Interviewer: A methionine sits in the middle of this site, on a helical face of a hemerythrin from Betaproteobacteria, and the 75-residue minibinder reaches it from two helices. Which sequences are we discussing?
The target, which may be one domain of a longer protein: MIFMPWSRDLSLGLPAIDAQHHWLVDTLNALHTELATHEPDRALIGQVLEGLMDYTVNHFVAEEVLFERYRYPHAQAHKALHDQFTRRVMHMLTDHEAGRSQGGEVVSLLKEWLIQHIMGADKAYAPFLSAAEETERLIALARRQRLRSPRVVVPLLSRAARKRRARQAERT
The starting minibinder: MDRFYKKLEKMLKMFEEDPEEFEKLLRKEKNRIERFLFLLLVREYQTTGDRKKAIEKIMEYMEIFEEYLERKKKQ

Co-folded model of the target and the binder:
């Protein structure tokens, strides 16, 4: 039985964002499966939790960049929900490292939060961002620049501009 | 905390000047909380474009986290 089955109800109609949500769902399911084993691998659980949190932060940036780009009216309120979840993640990582949590409560909390967030706050922005071609183009550009690691969008253009100025100076 | 503030400045400067080296250093960081805070630092900078605001936000997370640790020790 799948712990968190993907359904069309979770889709925002924004393919790049939906793919990120799908990755989060798949990762939660994998973590739940490991926790359901007789002797869960605690080091593996820690590694999966770390990767899940890294990906979640990358996902928040992808949404927040779009909100800034398109001046989404409720961007600040949405970011506050991300900040609240981020603080809770920090607490969960601390408790797990200290041995106070075995991971099952973390997985259930992440599932409940993710469902509520997608179905509430994310669904609310979906019509606003439904100019999907423009939104998807910007997400794809950001991903191409940072696809090896979903951690960072880097302003490589300023480095290229410095190199171009240096080459021009050499010609004079 | 002054030390951590300066560490955040160094990490953000590294991100700006050599993002690949930043990623390598991030992967090697064994303190999971600090690693997560460095990731959040860059994310905040990417969304605001403001170095000082980004660093101050991460300092706020660290203060909240330290308060959480103190409460757990008293339980």
């Amino acid at each position: 039985m799948i712990f968190m089955p993907w359904s069309r109800d979770l889709s925002l109609g924004l393919p790049a964002i939906d793919a990120q949500h799908h990755w989060l769902v798949d990762t939660l399911n994998a973590l739940h499966t490991e926790l359901a084993t007789h002797e869960p691998d605690r080091a593996l659980i820690g590694q999966v939790l770390e990767g899940l949190m890294d990906y979640t932060v990358n996902h928040f940036v992808a949404e927040e960049v779009l909100f800034e780009r398109y001046r989404y009216p409720h961007a600040q309120a949405h970011k506050a929900l991300h900040d609240q979840f981020t603080r809770r993640v920090m607490h969960m990582l601390t408790d797990h490292e200290a041995g106070r949590s075995q991971g099952g409560e973390v997985v259930s909390l992440l599932k409940e939060w993710l469902i509520q967030h997608i179905m509430g706050a994310d669904k609310a922005y979906a019509p606003f961002l439904s100019a999907a071609e423009e939104t998807e183009r910007l997400i794809a550009l950001a991903r191409r620049q940072r696809l090896r690691s979903p951690r960072v969008v880097v302003p490589l253009l300023s480095r290229a501009a410095r190199k171009r100025r240096a080459r021009q100076a050499e010609r004079t | 905390m002054d030390r951590f503030y300066k560490k955040l400045e160094k990490m953000l400067k590294m991100f700006e000047e050599d993002p690949e080296e930043f990623e390598k250093l991030l992967r090697k960081e064994k303190n999971r909380i600090e690693r997560f805070l460095f990731l959040l630092l860059v994310r905040e900078y990417q969304t605001t474009g403001d170095r000082k605001k980004a660093i101050e936000k991460i300092m706020e997370y660290m203060e909240i986290f330290e308060e959480y640790l103190e409460r757990k020790k008293k339980q």

Designer: That methionine is the target's Met90. In the starting design, binder residues Phe36 and Leu37 on helix 3 and Tyr61 and Phe65 on helix 4 all pack against it. Around this greasy centre the target is charged: Glu50 and Asp54 on one side, Glu64, Lys79 and Asp83 on another. The structures and the binding effects here are all computed estimates, and only experiments could confirm them.

Interviewer: The first round combines F15M and R43W. What do the old residues do?

Designer: Binder Phe15, on helix 1, has no steady contact with the target. Binder Arg43, on helix 3, packs on the target's Val57 and Val61 and hydrogen-bonds to Asn58. The pair underperforms the starting design in silico, so neither substitution is kept. The model gives no reliable placement for the new side chains. One plausible reason is that tryptophan gives up arginine's positive charge close to an acidic patch.

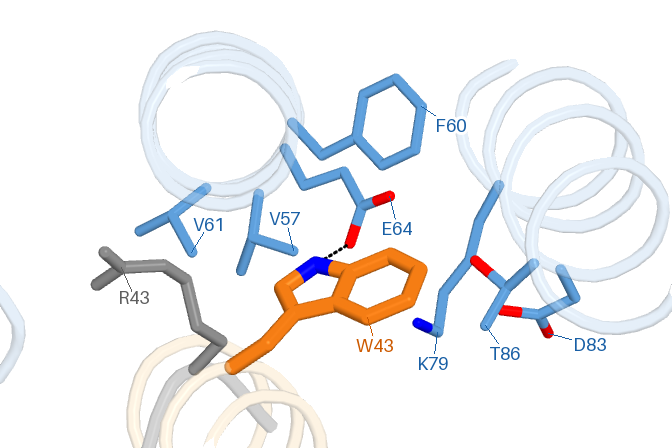
Close-up of R43W, with the old side chain in gray, the new one in orange and the target's Val57, Phe60, Val61, Glu64, Lys79, Asp83 and Thr86 in blue. Throughout, dashed lines are the polar contacts of just the one model drawn; the text goes by what most predictions agree on, which may be fewer bonds.

Interviewer: Still from the starting design, the next round has F15V, E17L, L37A and Y68F. How does that compare?

Designer: Binder residues 15 and 17 don't touch the target before or after. Leu37 packs on the target's Met90, while Tyr68, on helix 4, packs on His91, Thr94 and Asp95 and hydrogen-bonds to Asp95. The predicted effect is neutral, and the starting design remains the working design. The binder shifts in its modelled pose: Phe68 keeps only His91, Ala37 scarcely reaches Met90, and binder Ile33 picks up Thr94. The contacts don't show why the losses cost so little.

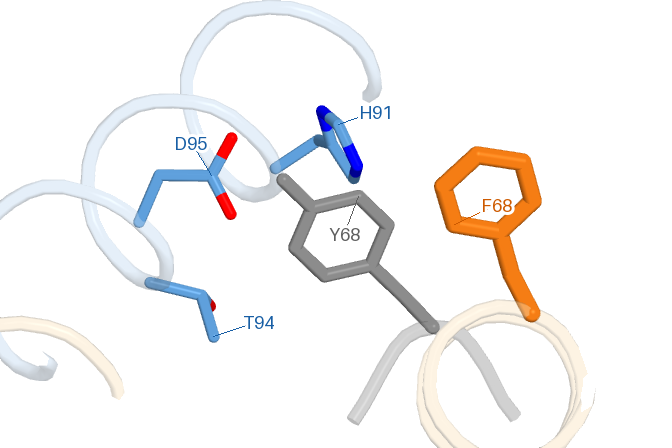
Close-up of Y68F, with the target's His91, Thr94 and Asp95.

Interviewer: Now L39K, L40N, R43Q and K57R together. What is at stake?

Designer: On binder helix 3, Leu39 packs on the target's Asp54 and Val57, Leu40 on Val57 and Thr86, and Arg43 on its valines and Asn58. On helix 4, Lys57 forms a salt bridge with Asp83. The four substitutions bring a large predicted loss and are dropped. None of the new side chains settles into a trustworthy position. Putting polar groups where two leucines met the target probably hurts, though the round can't separate the four.

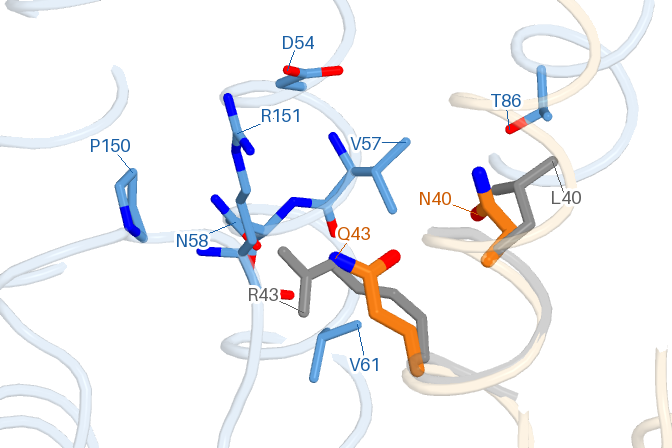
Close-up of R43Q and L40N, laid onto the earlier design's pose, with the target's Asp54, Val57, Asn58, Val61, Thr86, Pro150 and Arg151.

Interviewer: What about a gentler-looking pair, L39I with R43T?

Designer: The same two binder positions are involved, Leu39 against Asp54 and Val57, and Arg43 against Val57, Val61 and Asn58. This version is expected to be a far weaker binder, so the working design stands. The predicted pose is too uncertain to read new contacts from. Threonine is short and uncharged, so it can't replace arginine's reach or charge, which may be part of the problem.

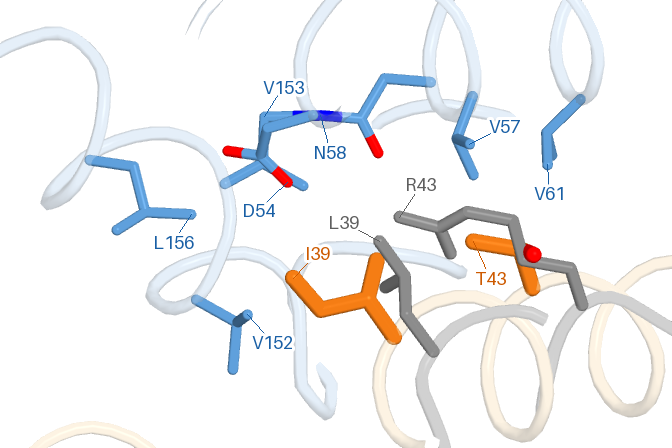
Close-up of R43T and L39I, with the target's Asp54, Val57, Asn58, Val61, Val152, Val153 and Leu156.

Interviewer: And R43F with Q46W, two aromatics on helix 3?

Designer: Binder Gln46 only grazes the target's Val61, one turn along from Arg43. In silico the pair underperforms by a wide margin, and it is not carried forward. Neither ring is placed with confidence. Phenylalanine could suit the valines, but it has no charge to offer the acids nearby, which is a likely cost.

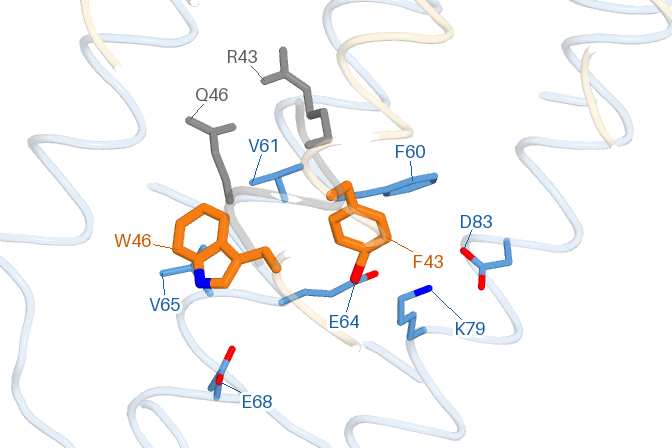
Close-up of R43F and Q46W, with the target's Phe60, Val61, Glu64, Val65, Glu68, Lys79 and Asp83.

Interviewer: The following round has F15Y, R32M, L37A and R43E. What does Arg32 contribute?

Designer: Binder Arg32 packs on the target's Gly46 and Glu97 and forms a salt bridge with Glu97. Leu37 covers Met90, Arg43 holds its usual place, and Phe15 is away from the target. The predicted effect is strongly negative, and all four are set aside. The model finds no dependable arrangement for them. Glutamate at 43 would bring negative charge towards the target's Glu64, a probable source of repulsion.

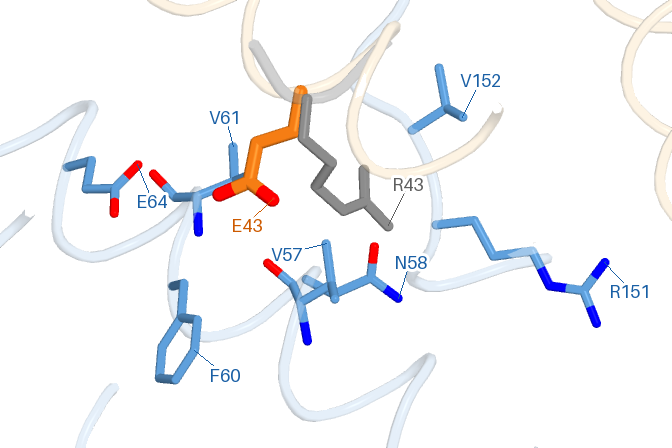
Close-up of R43E, laid onto the earlier design's pose, with the target's Val57, Asn58, Phe60, Val61, Glu64, Arg151 and Val152.

Interviewer: Then L37N, L39I, L40R and K57I. What happens there?

Designer: Three binder leucines that pack on Met90, Asp54, Val57 and Thr86 change, as does the lysine paired with the target's Asp83. A large predicted loss follows, and the starting design is still the working design. No new contact can be read with confidence. The round removes a charge that matched Asp83 and puts polar groups in place of two leucines, so either change could contribute.

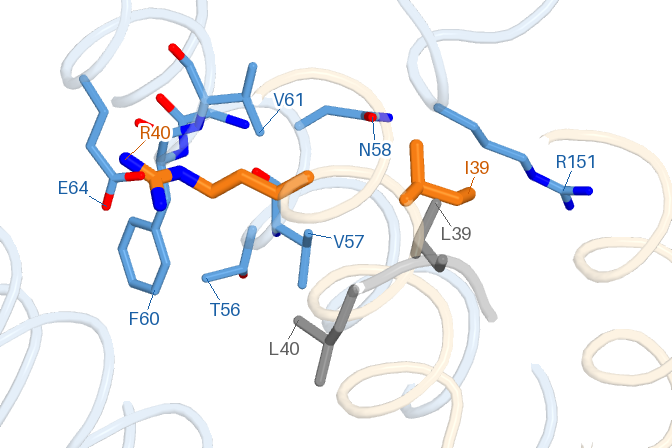
Close-up of L40R and L39I, laid onto the earlier design's pose, with the target's Thr56, Val57, Asn58, His59, Phe60, Val61, Glu64 and Arg151.

Interviewer: Next come E23Q and Y68M. What does each replace?

Designer: Binder Glu23, on helix 2, has no steady target contact, and Gln23 has none either. Tyr68 packs on His91, Thr94 and Asp95, with a hydrogen bond to Asp95. This pair outperforms the starting design in silico, so both substitutions enter the working design. Met68 now packs on the target's Met90, His91 and Thr94. Binder Lys72 gains Thr94 and Asp95, while Arg32 loses Glu97 and Tyr61 loses its hydrogen bond to Asp83. A flexible, nonpolar side chain plausibly suits the ground beside Met90.

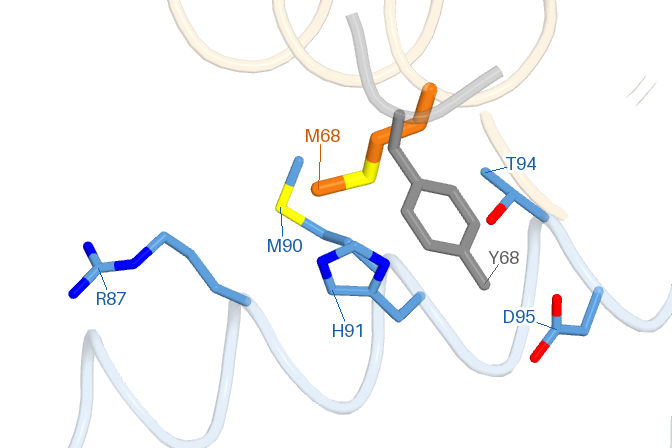
Close-up of Y68M, with the target's Arg87, Met90, His91, Thr94 and Asp95.

Interviewer: Building on that, R32L, F36L, Y61W and K72A. What do the old side chains touch now?

Designer: In the working design, binder Arg32 packs on the target's His96, Phe36 on Thr86, Val89, Met90 and Leu93, and Tyr61 on Met90. Lys72 packs on Thr94 and Asp95, with a salt bridge to Asp95 and hydrogen bonds to Thr94 and the backbone of His91. Despite those losses, the new version is expected to be a much stronger binder, and all four substitutions are kept. Leu32 packs on Glu50 and Leu93, Leu36 on Met53, and Trp61 on Asp83, Thr86, Arg87 and Met90; Ala72 makes only faint contact. Trp61's broad aromatic surface may help, but the gain belongs to the set.

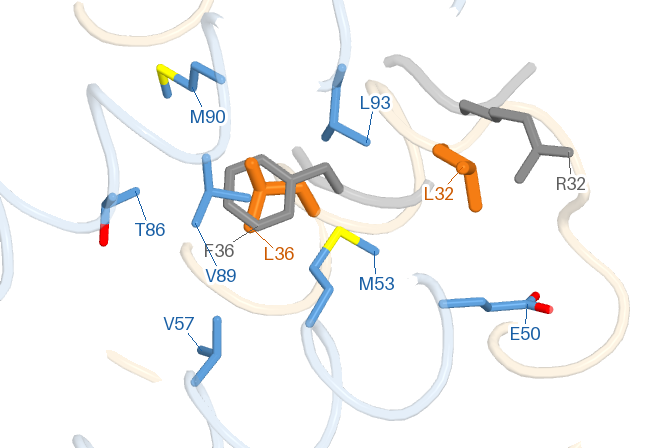
Close-up of F36L and R32L, with the target's Glu50, Met53, Val57, Thr86, Val89, Met90 and Leu93.

Interviewer: From this updated working design, what do R35N, L40Y, F65L and A72Y do?

Designer: Binder Arg35 packs on the target's Glu50 and Met53 and forms salt bridges with Glu50 and Asp54. Leu40 packs on Thr86, Phe65 on Met90, and Ala72 lies loosely by Thr94, Ala98 and Arg100. The combination underperforms heavily in silico and is discarded. Its side chains have no reliable modelled positions. Asparagine is neutral, so losing the pairing with two acids is a reasonable suspect.

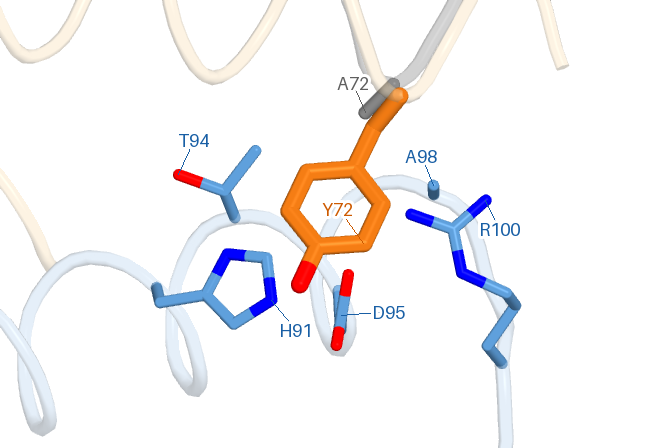
Close-up of A72Y, laid onto the earlier design's pose, with the target's His91, Thr94, Asp95, Ala98 and Arg100.

Interviewer: R3E and L69K come next. Is either at the interface?

Designer: Binder Arg3 is not, and Glu3 isn't either. Leu69, on helix 4, packs on the target's Thr94. There is no clear predicted gain or loss, and the working design is unchanged. Lys69 barely meets Thr94, and Met68 lets go of it too. Since little changes, Leu69's contact may be a minor one.

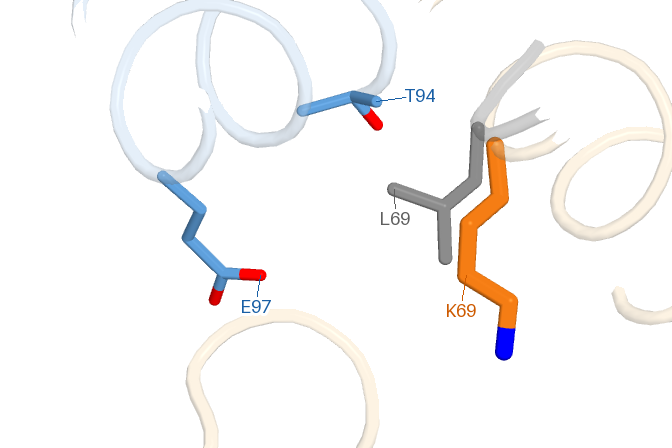
Close-up of L69K, with the target's Thr94 and Glu97.

Interviewer: How about I33S with R35K, which keeps the positive charge at 35?

Designer: Binder Ile33 packs on the target's Leu93, and Arg35 bridges Glu50 and Asp54. The predicted effect is strongly negative, so both are rejected. Ser33 leaves Leu93 and only skims Glu97. Lys35 still packs on Glu50 and Met53, but its salt bridge reaches Glu50 alone. The small, polar serine is a poor match for a leucine, which probably adds to the loss of the Asp54 link.

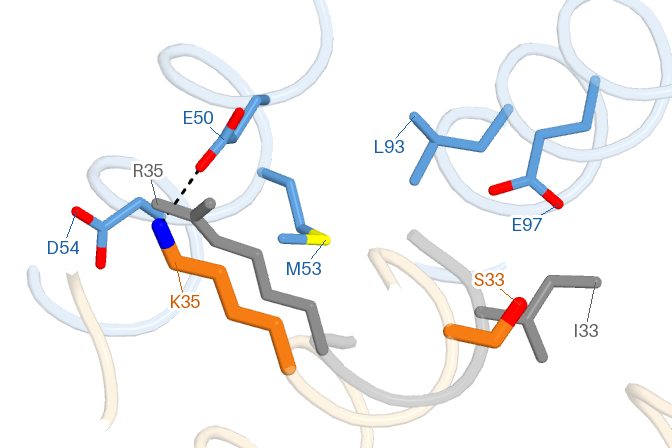
Close-up of R35K and I33S, with the target's Glu50, Met53, Asp54, Leu93 and Glu97.

Interviewer: The next set is N31E, R43E, I64S and A72Y. What is Arg43 doing by this stage?

Designer: In the working design it packs on the target's Val57, Val61 and Lys79 and forms salt bridges with Glu64 and Asp83, despite the like charge of Lys79. Asn31 is clear of the target, Ile64 grazes Arg87 and Met90, and Ala72 is loosely placed. This set is expected to be a far weaker binder, and nothing is retained. The model can't place the new groups securely. Reversing the charge at 43 would set acid against acid, a likely penalty.

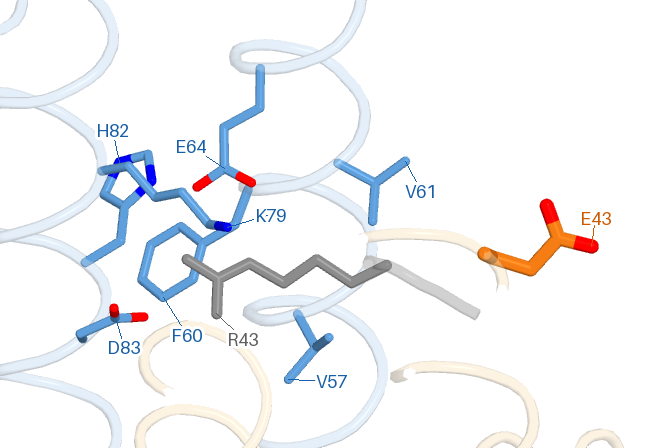
Close-up of R43E, laid onto the earlier design's pose, with the target's Val57, Phe60, Val61, Glu64, Lys79, His82 and Asp83.

Interviewer: And L36Y with R43H?

Designer: Binder Leu36 packs on the target's Met53, and Arg43 has the two salt bridges just described. In silico, the pair falls far behind the working design, which remains in place. Yet Tyr36 touches more: Met53, Thr86, Val89 and Leu93. His43 packs on Val57, Phe60, Val61 and Glu64 and hydrogen-bonds to Glu64, but both salt bridges are gone. Histidine is usually mostly neutral, so weaker charge pairing may outweigh the added contact.

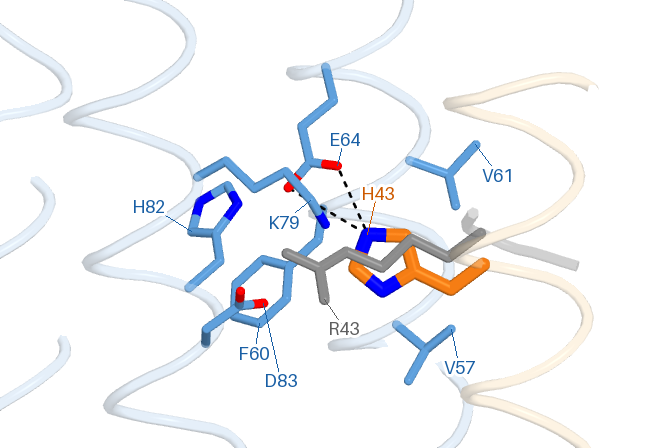
Close-up of R43H, with the target's Val57, Phe60, Val61, Glu64, Lys79, His82 and Asp83.

Interviewer: What if L36Y comes with R35K, M68L and A72R instead?

Designer: The old binder residues are Leu36 on Met53, Arg35 on its two acids, Met68 on Met90, His91 and Thr94, and Ala72 at the edge. A large predicted loss results, and the substitutions are not adopted. Tyr36 again spreads over Met53, Val57, Thr86, Val89 and Met90, and Leu68 matches Met68's contacts. Lys35 loses Met53 and Asp54, while Arg72 packs on Thr94 and Ala98 but sits near the target's Arg100, where like charges probably repel.

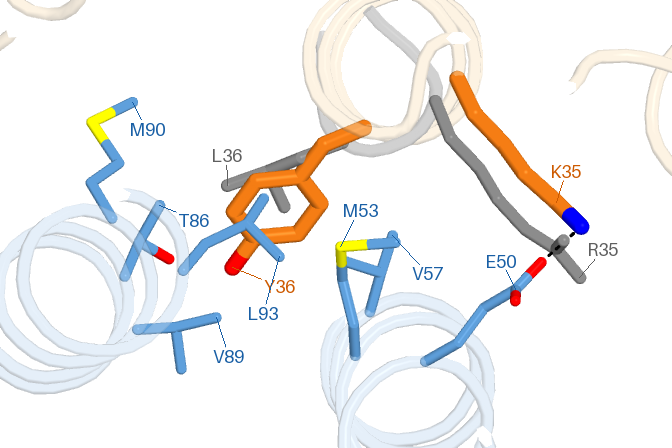
Close-up of L36Y and R35K, with the target's Glu50, Met53, Val57, Thr86, Val89, Met90 and Leu93.

Interviewer: Then L36M, L39Q, A72V and Q75W?

Designer: Binder Leu39 now packs on the target's Met53, Asp54 and Val57, Leu36 on Met53, and residues 72 and 75 touch only lightly. The round is strongly negative by prediction, and the working design holds. Met36 moves to Met90, Gln39 keeps just a hydrogen bond to Asp54, Val72 brushes Thr94, and Trp75 packs on Ala98 and Arg100. Arg35 also loses Met53 and Asp54. Swapping leucine for a polar side chain at 39 likely weakens the nonpolar packing.

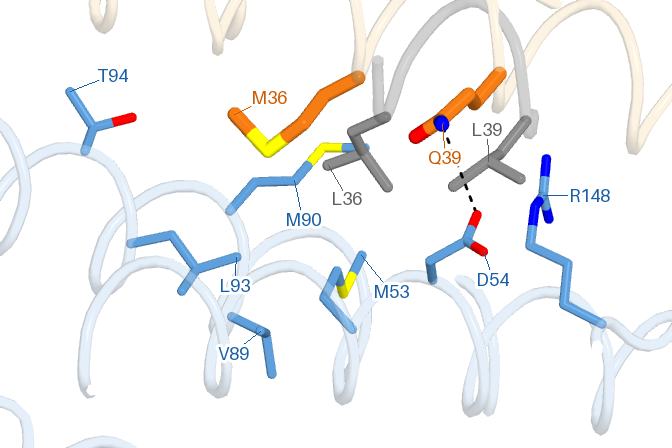
Close-up of L36M and L39Q, with the target's Met53, Asp54, Val89, Met90, Leu93, Thr94 and Arg148.

Interviewer: And L36S, E44M, F65R and L69E?

Designer: Binder Leu36 covers Met53, Glu44 forms a salt bridge with the target's Lys79, Phe65 packs on Met90 and Leu69 on Thr94. The four together are expected to bind far more weakly, and they are left out. No confident contacts replace the old ones. Polar or charged groups in place of three nonpolar side chains are a probable cause, as is the loss of Glu44's charge.

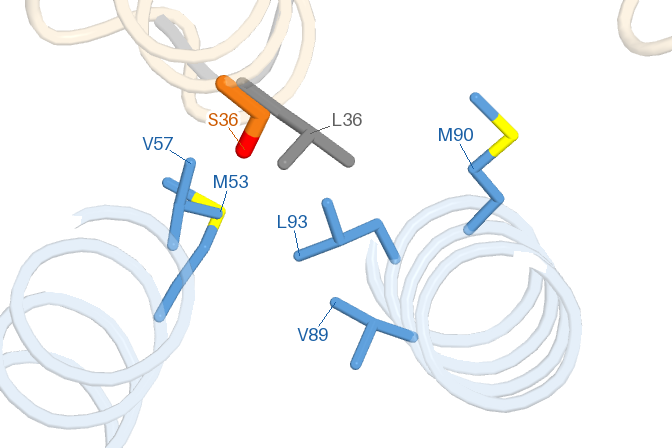
Close-up of L36S, laid onto the earlier design's pose, with the target's Met53, Val57, Val89, Met90 and Leu93.

Interviewer: Where does that leave the best design?

Designer: It is the working design carrying E23Q, Y68M, R32L, F36L, Y61W and K72A, with a large predicted gain over the start.
Its sequence: MDRFYKKLEKMLKMFEEDPEEFQKLLRKEKNLIERLLFLLLVREYQTTGDRKKAIEKIMEWMEIFEEMLERAKKQ

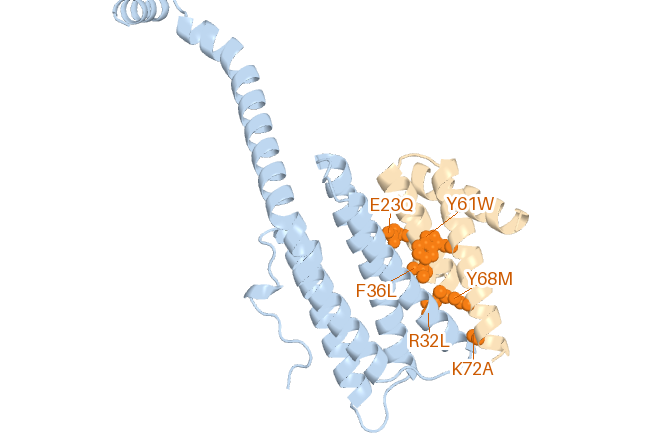
The whole final complex, with the target in pale blue, the binder in pale orange and the side chains that differ from the start as orange spheres.

Interviewer: So what does this target want from a binder?

Designer: The predictions favor a nonpolar core framed by matched charges. On binder helix 3, Leu32, Ile33, Leu36, Leu39 and Leu40 cover the target's Met53, Val57, Thr86 and Leu93. On helix 4, Trp61, Phe65 and Met68 gather around Met90. Position 36 favors leucine over the tyrosine, methionine and serine variants, though each came with other changes, and extra contacts from tyrosine didn't rescue it.

At the rim, arginine at 35 suits Glu50 and Asp54, and lysine looks like a weaker substitute. Arginine at 43 suits Glu64 and Asp83; every replacement there came in a losing combination, whether aromatic, small, neutral or acidic. Glutamate at 44 answers Lys79. Position 72 seems best left small, and 69 tolerates lysine.

The things to avoid are polar groups in the leucine row, acid at 43 and positive charge beside Arg100. Most substitutions were tested in company, so these are leanings for single positions, not proofs.